Engineer: The target is a DUF4376 domain-containing protein from Novosphingobium, with this sequence: MAHIFHIEREGHGGDPQPISLPEWTEVVARVEGVRMAHGDACAINPLTEDRIVIPNRGGDVELFRPDCQQWMRALWWTPEGTVRFAAPATDEDPVVQTAKVLAAQLEARVVDDDGRVYN

The starting minibinder is: SNHVPSDELIDALHMLEGVVNGPGEVNESRTRGKAEEALRFLKKAPREEQRKLITFILIYRKRPAIGLILKILKEEASESVRELIREIEREMQ

In silico complex, binder last:
Amino acid sequence: MAHIFHIEREGHGGDPQPISLPEWTEVVARVEGVRMAHGDACAINPLTEDRIVIPNRGGDVELFRPDCQQWMRALWWTPEGTVRFAAPATDEDPVVQTAKVLAAQLEARVVDDDGRVYN
Amino acid sequence: SNHVPSDELIDALHMLEGVVNGPGEVNESRTRGKAEEALRFLKKAPREEQRKLITFILIYRKRPAIGLILKILKEEASESVRELIREIEREMQ
């Protein structure tokens, strides 16, 4: 079963066409239910105060989850010019449908790590 | 010291973070897939990055999906990785 999905863009010969961070930022601003995240994500060990940081390279995105009424990080942009998100946690997770909307505006496709394309 | 985490570590941490606050009823098939990705990462990663991923898992070990991932790691990871899990558990006690 696939565990990481990608928003990626290809040219006519199958060559990658990177998604730039400004393009990603602009598309996120236009789509309901997503917003740019601020700062890094962080896990703190409450006993030792050790800190595990997930760096925000400028393109982390939160998705609104209606079932819990919370904004949660769901998608992240990579410097190679792809966007990634984890496979849905539940069947009610809106992430795949939202990713399709984002991908359509970028003329990109949603692909899982087995190569399956989602329209 | 100051280090730049690998893209592989960042992806793995994002994957796990995505299920930290998930519902209590765990989809076992999807959770096993995530555990298998963690195992693939741990097989190839340098020790410092192995420690970071394992520490993240142990911080959230009481969350249902993370708890199941930890159980799978303890059953299926290499002896070197399992010993590292035990070492970090001792540090956190």
């Amino acid at each position: 079963m696939a565990h990481i999905f990608h928003i990626e863009r290809e040219g006519h010969g199958g060559d990658p066409q990177p998604i730039s961070l400004p393009e990603w930022t602009e598309v996120v601003a236009r789509v309901e239910g997503v917003r740019m995240a601020h700062g890094d994500a962080c896990a703190i060990n409450p006993l030792t105060e050790d800190r595990i940081v997930i760096p925000n390279r400028g393109g982390d995105v939160e998705l609104f989850r209606p079932d819990c009424q919370q904004w949660m990080r769901a998608l992240w942009w990579t410097p190679e010019g792809t966007v990634r998100f984890a496979a849905p946690a539940t069947d009610e997770d809106p992430v795949v449908q939202t990713a399709k909307v984002l991908a359509a505006q970028l003329e990109a496709r949603v692909v899982d790590d087995d190569g399956r394309v989602y329209n | 010291s100051n280090h730049v985490p690998s893209d592989e570590l960042i992806d793995a941490l994002h994957m796990l973070e995505g299920v930290v606050n998930g519902p209590g009823e765990v989809n076992e098939s999807r959770t096993r897939g995530k555990a298998e990705e963690a195992l693939r990462f741990l097989k190839k990663a340098p020790r410092e990055e192995q420690r970071k991923l394992i520490t993240f898992i142990l911080i959230y070990r009481k969350r249902p999906a993370i708890g199941l991932i930890l159980k799978i790691l303890k059953e299926e990871a290499s002896e070197s990785v399992r010993e590292l899990i035990r070492e970090i558990e001792r540090e956190m006690q």

Analyst: All structures and outcomes here come from prediction, not measurement.

Engineer: Is the L13R/R30M variant worth pursuing for binding?

Analyst: No, predicted binding is far worse, and no reliable complex emerges. Binder L13, on helix 1, lies against target I52 and I54, a greasy surface ill suited to charge. R30, on helix 2, forms a salt bridge with target D91 and a hydrogen bond to P88's backbone, which methionine cannot replace. Either substitution could be responsible.

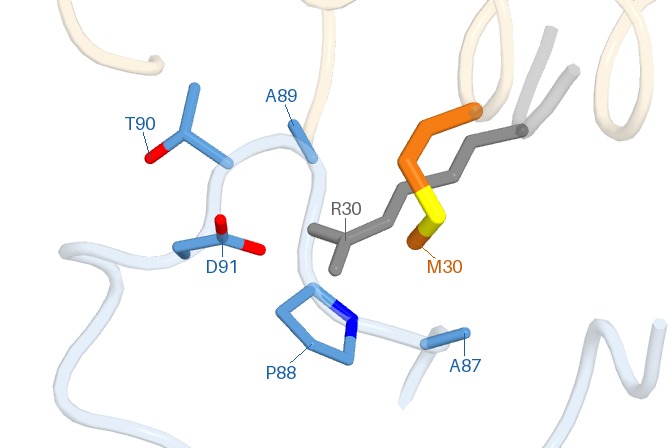
R30M near target P88, A89, T90 and D91, with the old side chain gray, the new one orange and target residues blue. Only one of the repeated predictions is pictured each time, with dashes for its possible hydrogen bonds; the description keeps to bonds found in a majority of the models.

Engineer: If D7S/H14F were made, would binding suffer?

Analyst: Yes, severely, the prediction says. On helix 1, S7 gives up aspartate's salt bridge to target R57. F14 keeps histidine's contacts with target I54 and W76 but also meets charged D60 and R73, perhaps awkward company for a nonpolar ring. The effects cannot be separated.

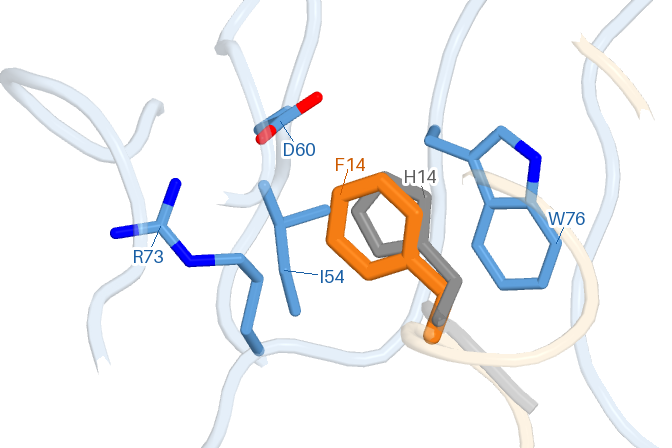
H14F with target I54, D60, R73 and W76.

Engineer: True or false: G33H/I59Y binds less tightly than the baseline.

Analyst: True, far less tightly by prediction, with no dependable placement. Binder G33, on helix 2, hydrogen-bonds through its backbone to target H3, and I59, on helix 3, rests against target A43, I44 and N45. Either new ring might crowd a close fit.

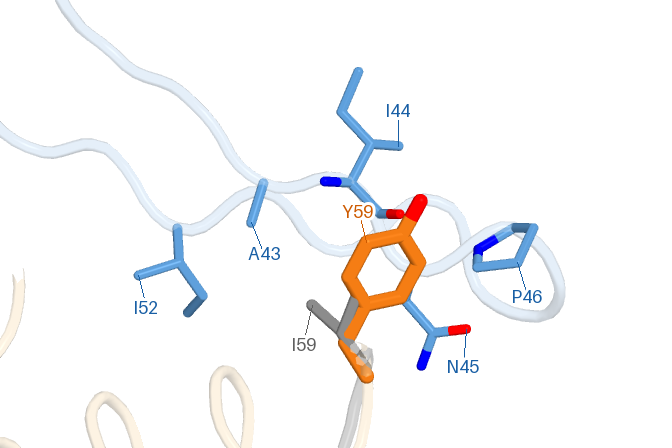
I59Y, overlaid on the baseline's pose, near target A43, I44 and N45.

Engineer: How would you tag M15H: better, worse or tie?

Analyst: Worse, as modelled. On helix 1, histidine presses against target I4, W76 and A86, which methionine only grazes. Binder D11 gains a salt bridge to target R57, but G33 loses its bond to target H3. A rigid, polar ring may suit this mostly nonpolar patch poorly.

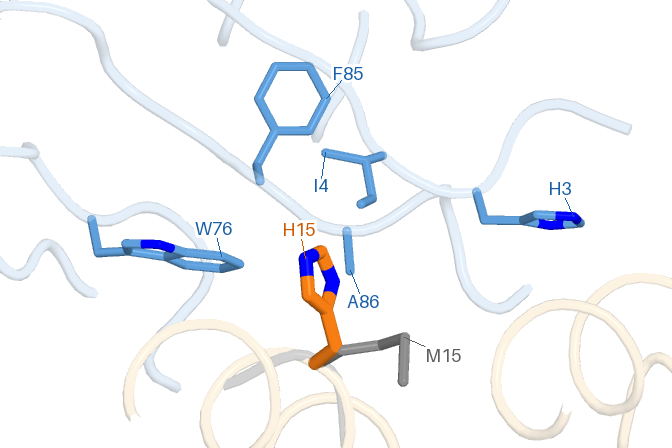
M15H with target I4, W76 and A86.

Engineer: Does E17R improve, impair or maintain binding?

Analyst: It is predicted to impair it greatly. This helix 1 position keeps its contact with target I54, while arginine adds contact with target R73 and a bond to its backbone. Binder R30 shifts its contacts along the target's P88 loop. None of this clearly explains so large a drop.

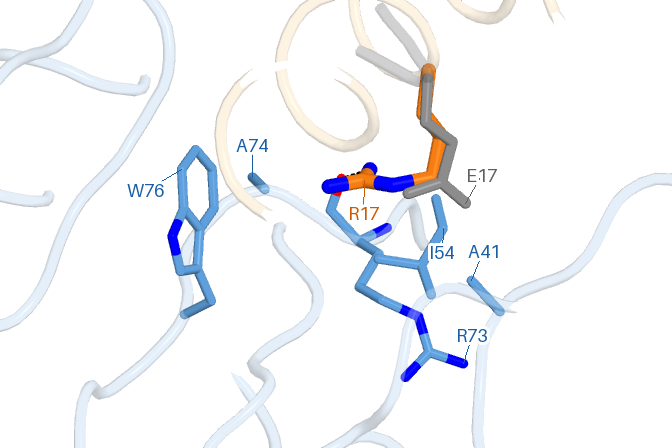
E17R with target I54, R73 and W76.

Engineer: Does H14K hurt binding?

Analyst: No, it helps predicted binding and becomes the baseline. Like histidine, lysine lies against target I54 and W76, but it adds a salt bridge to D60 and a hydrogen bond to P55's backbone. Its carbon chain plausibly suits the hydrophobic surface while its charged tip reaches polar partners. The gain comes despite binder D11 losing its bond to target W76.

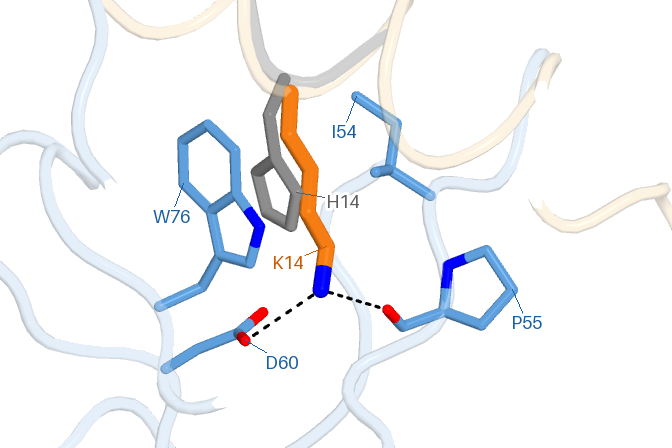
H14K with target I54, P55, D60 and W76.

Engineer: Is L13F/F56L worth pursuing?

Analyst: No, computed binding falls sharply. Binder F13 still touches target I52 and I54, but on helix 3, L56 retains only I52, where phenylalanine also covers A43 and I54. Binder K14 loses contact with I54 too. The swap preserves hydrophobicity, so shape probably matters here.

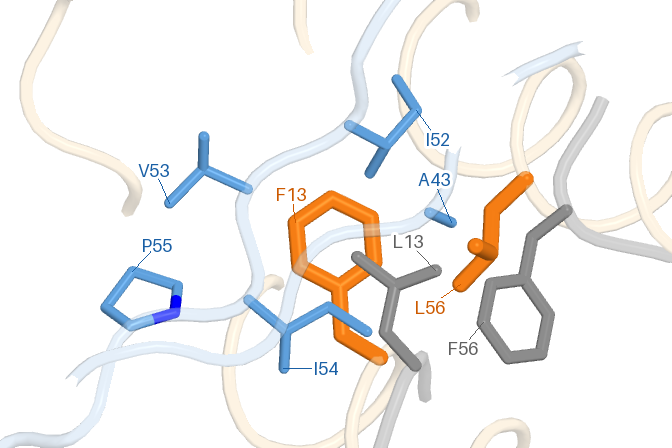
L13F/F56L with target A43, I52 and I54.

Engineer: Would binding suffer with L13W/E25H?

Analyst: Yes, heavily, in the prediction. Binder W13 extends beyond target I52 and I54 to A43, while K14 loses its contact with I54 and its bond to P55. Loop position 25 only skims the target with either residue. Tryptophan's bulk may displace helix 1, though this pair doesn't isolate it.

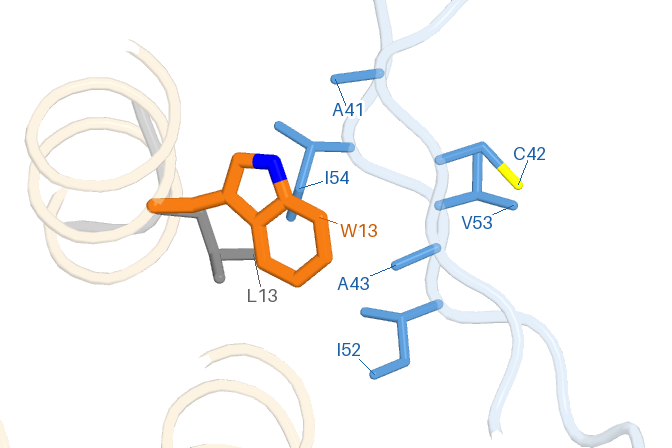
L13W with target A43, I52 and I54.

Engineer: True or false: E91N binds less tightly than the baseline.

Analyst: False; predicted binding is roughly equal, so the baseline stays. This helix 5 position merely brushes target T48 before and after, and its charge seems dispensable.

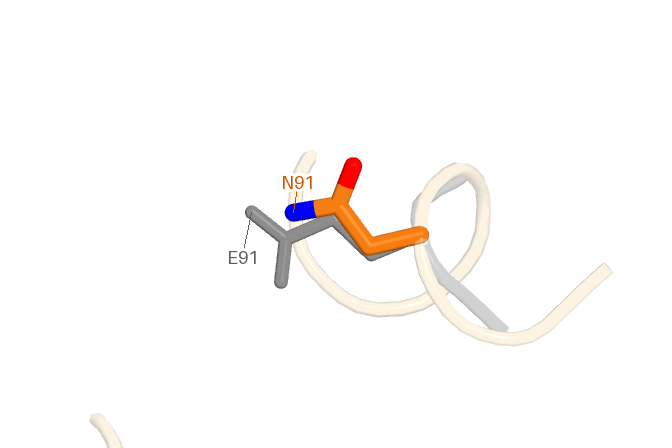
E91N, with no target residue near enough to draw.

Engineer: Better, worse or tie for D7R/K14R?

Analyst: Far worse, by prediction. Binder R7 trades the salt bridge with target R57 for one with E80 and sits near positive R84. Binder R14 keeps target I54, W76 and D60, but loses the P55 bond and approaches positive R73. Repulsion at either site could contribute. As with D7S/H14F, positions 7 and 14 change together, so the blame is unresolved.

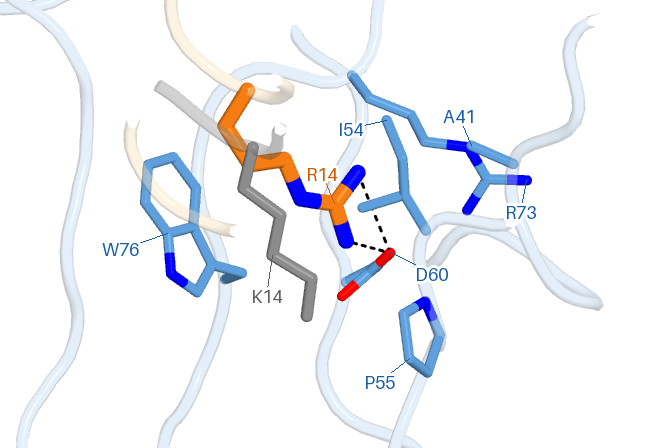
K14R with target I54, P55, D60, R73 and W76.

Engineer: What is your estimate for G33R/R40M?

Analyst: It likely maintains binding, as computed, and isn't kept. Both helix 2 positions only graze the target in this baseline. R33 adds a bond to target M1's backbone and a salt bridge to D114, while M40 loses a faint contact with H3. Position 33 can evidently hold a large residue here, which casts some suspicion on I59Y in the earlier pair.

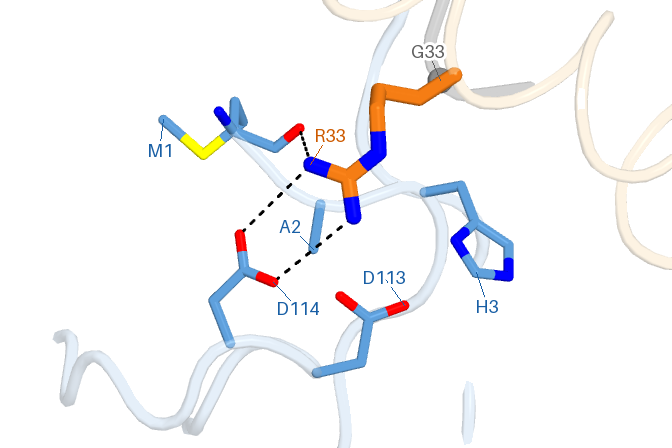
G33R with target M1, H3 and D114.

Engineer: Does E17R hurt binding on the H14K baseline?

Analyst: No, predicted binding is essentially unchanged, and E17 stays. Glutamate touches target I54 and R73, whereas arginine touches only I54. The same substitution is very costly alongside H14, so its effect appears to depend on context, for reasons the contacts leave unclear.

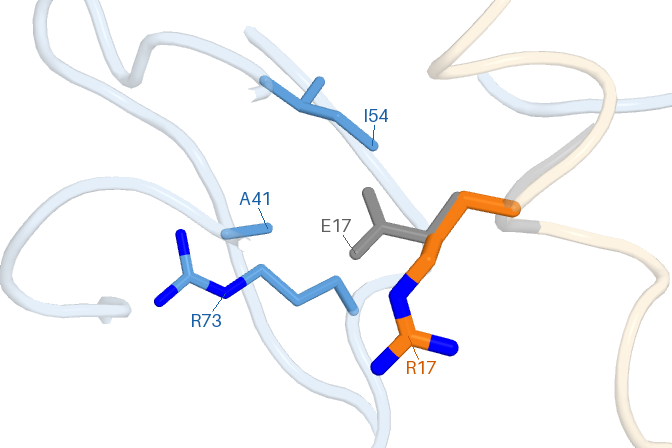
E17R with target A41, I54 and R73.

Engineer: Is E25K worth pursuing?

Analyst: Not for binding, which is predicted to stay level. Either side chain on this binder loop only skims target A89, T90 and E92, probably too lightly for charge reversal to matter.

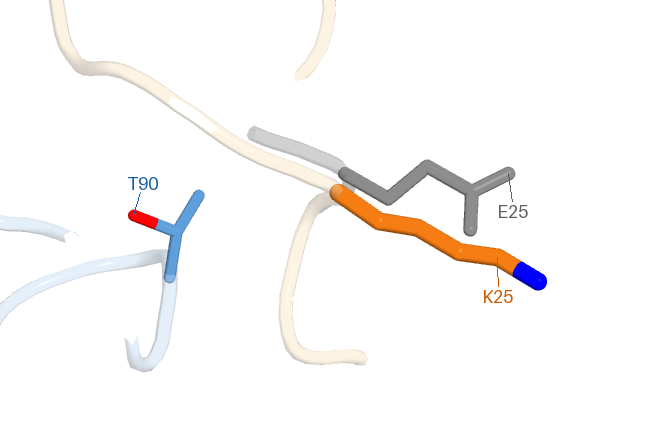
E25K near target T90.

Engineer: If I10V/Y60S were made, would binding suffer?

Analyst: No, it is expected to hold steady, leaving the baseline in place. On helix 1, V10 keeps target P55 but loses R57. On helix 3, S60 gives up tyrosine's contact with target A43. Those contacts may be minor, or offset by new ones, such as binder V20 with target M72.

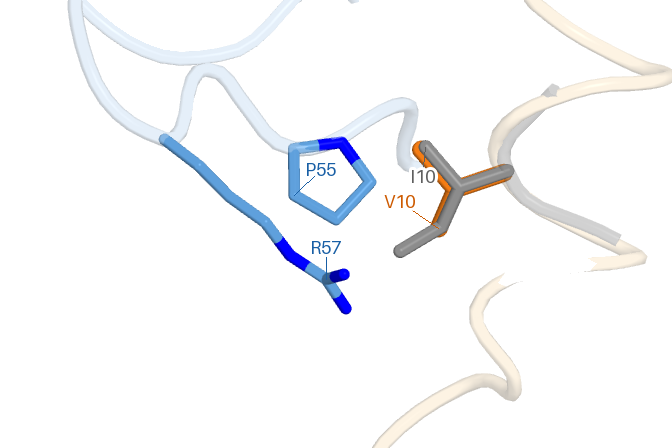
I10V with target P55 and R57.

Engineer: True or false: E91D binds less tightly than the baseline.

Analyst: False; modelled binding is about equal, and it isn't adopted. Aspartate, like glutamate and asparagine, hardly reaches target T48, suggesting this position contributes little.

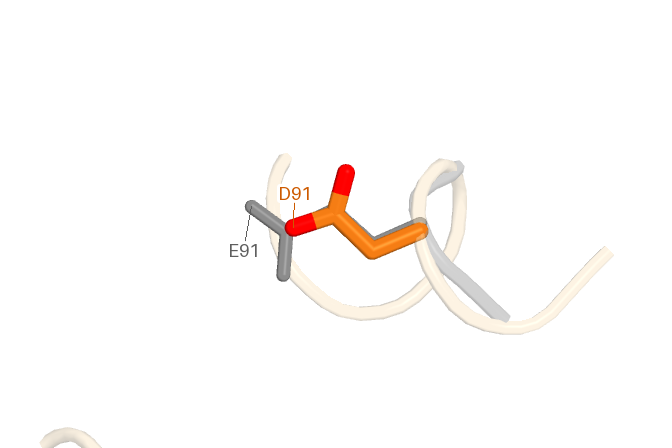
E91D, with no target residue within drawing range.

Engineer: Which tag fits P5M/I88V: better, worse or tie?

Analyst: Far better, by prediction, and it becomes the baseline. M5, in the loop before helix 1, touches target P55 just as proline does. Position 88, on helix 5, has no lasting target contact with either residue. Hydrogen bonds appear elsewhere, from binder D11 to target W76, and from binder N21 and N27 to the backbones of target R73 and A89, while binder P23 loses one to T90. The binder may settle differently, but the local contacts don't explain the gain, and neither substitution can take sole credit.

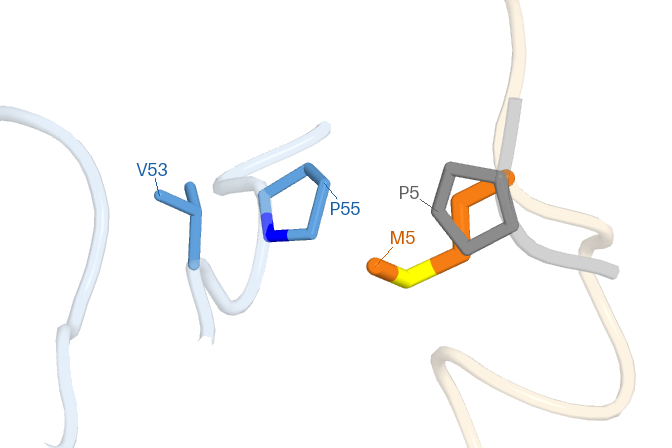
P5M with target V53 and P55.

Engineer: Which design is best overall?

Analyst: P5M/H14K/I88V, with a confidently modelled interface and far better predicted binding than the start. Its sequence is: SNHVMSDELIDALKMLEGVVNGPGEVNESRTRGKAEEALRFLKKAPREEQRKLITFILIYRKRPAIGLILKILKEEASESVRELIREVEREMQ

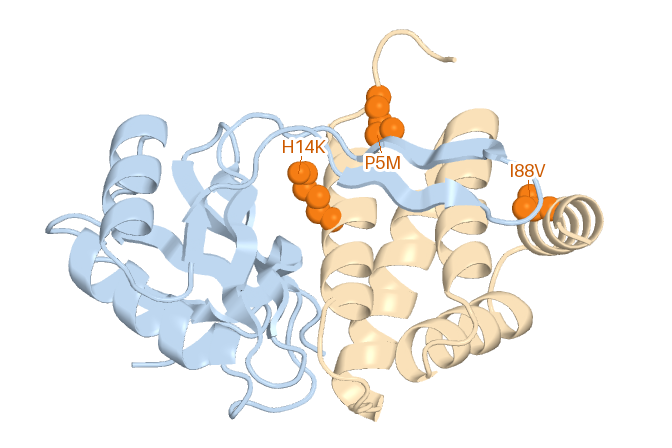
The final complex, with the target pale blue, the binder pale orange and the side chains that differ from the start as orange spheres.

Engineer: What does this target want from a binder?

Analyst: The predictions favor well-fitted hydrophobic side chains over target A43, I52 and I54, supplied by binder L13, F56 and I59. The clearest single gain is lysine at binder 14, which lies along target I54 and W76 and reaches D60 and the P55 backbone. Acidic binder D7 and D11 complement target R57 and R84, and binder R30 pairs with target D91. Binder M5 and V88 are favored as a pair.

The predictions argue against charge or extra bulk at binder 13, a smaller residue at 56, tyrosine at 59, and losing D7 or R30, although all of that evidence comes from paired substitutions. Histidine at 15 is disfavored on its own, as is arginine at 17 when position 14 is histidine. Binder positions 10, 25, 40, 60 and 91 look tolerant of some change, but offer no predicted gain in these trials.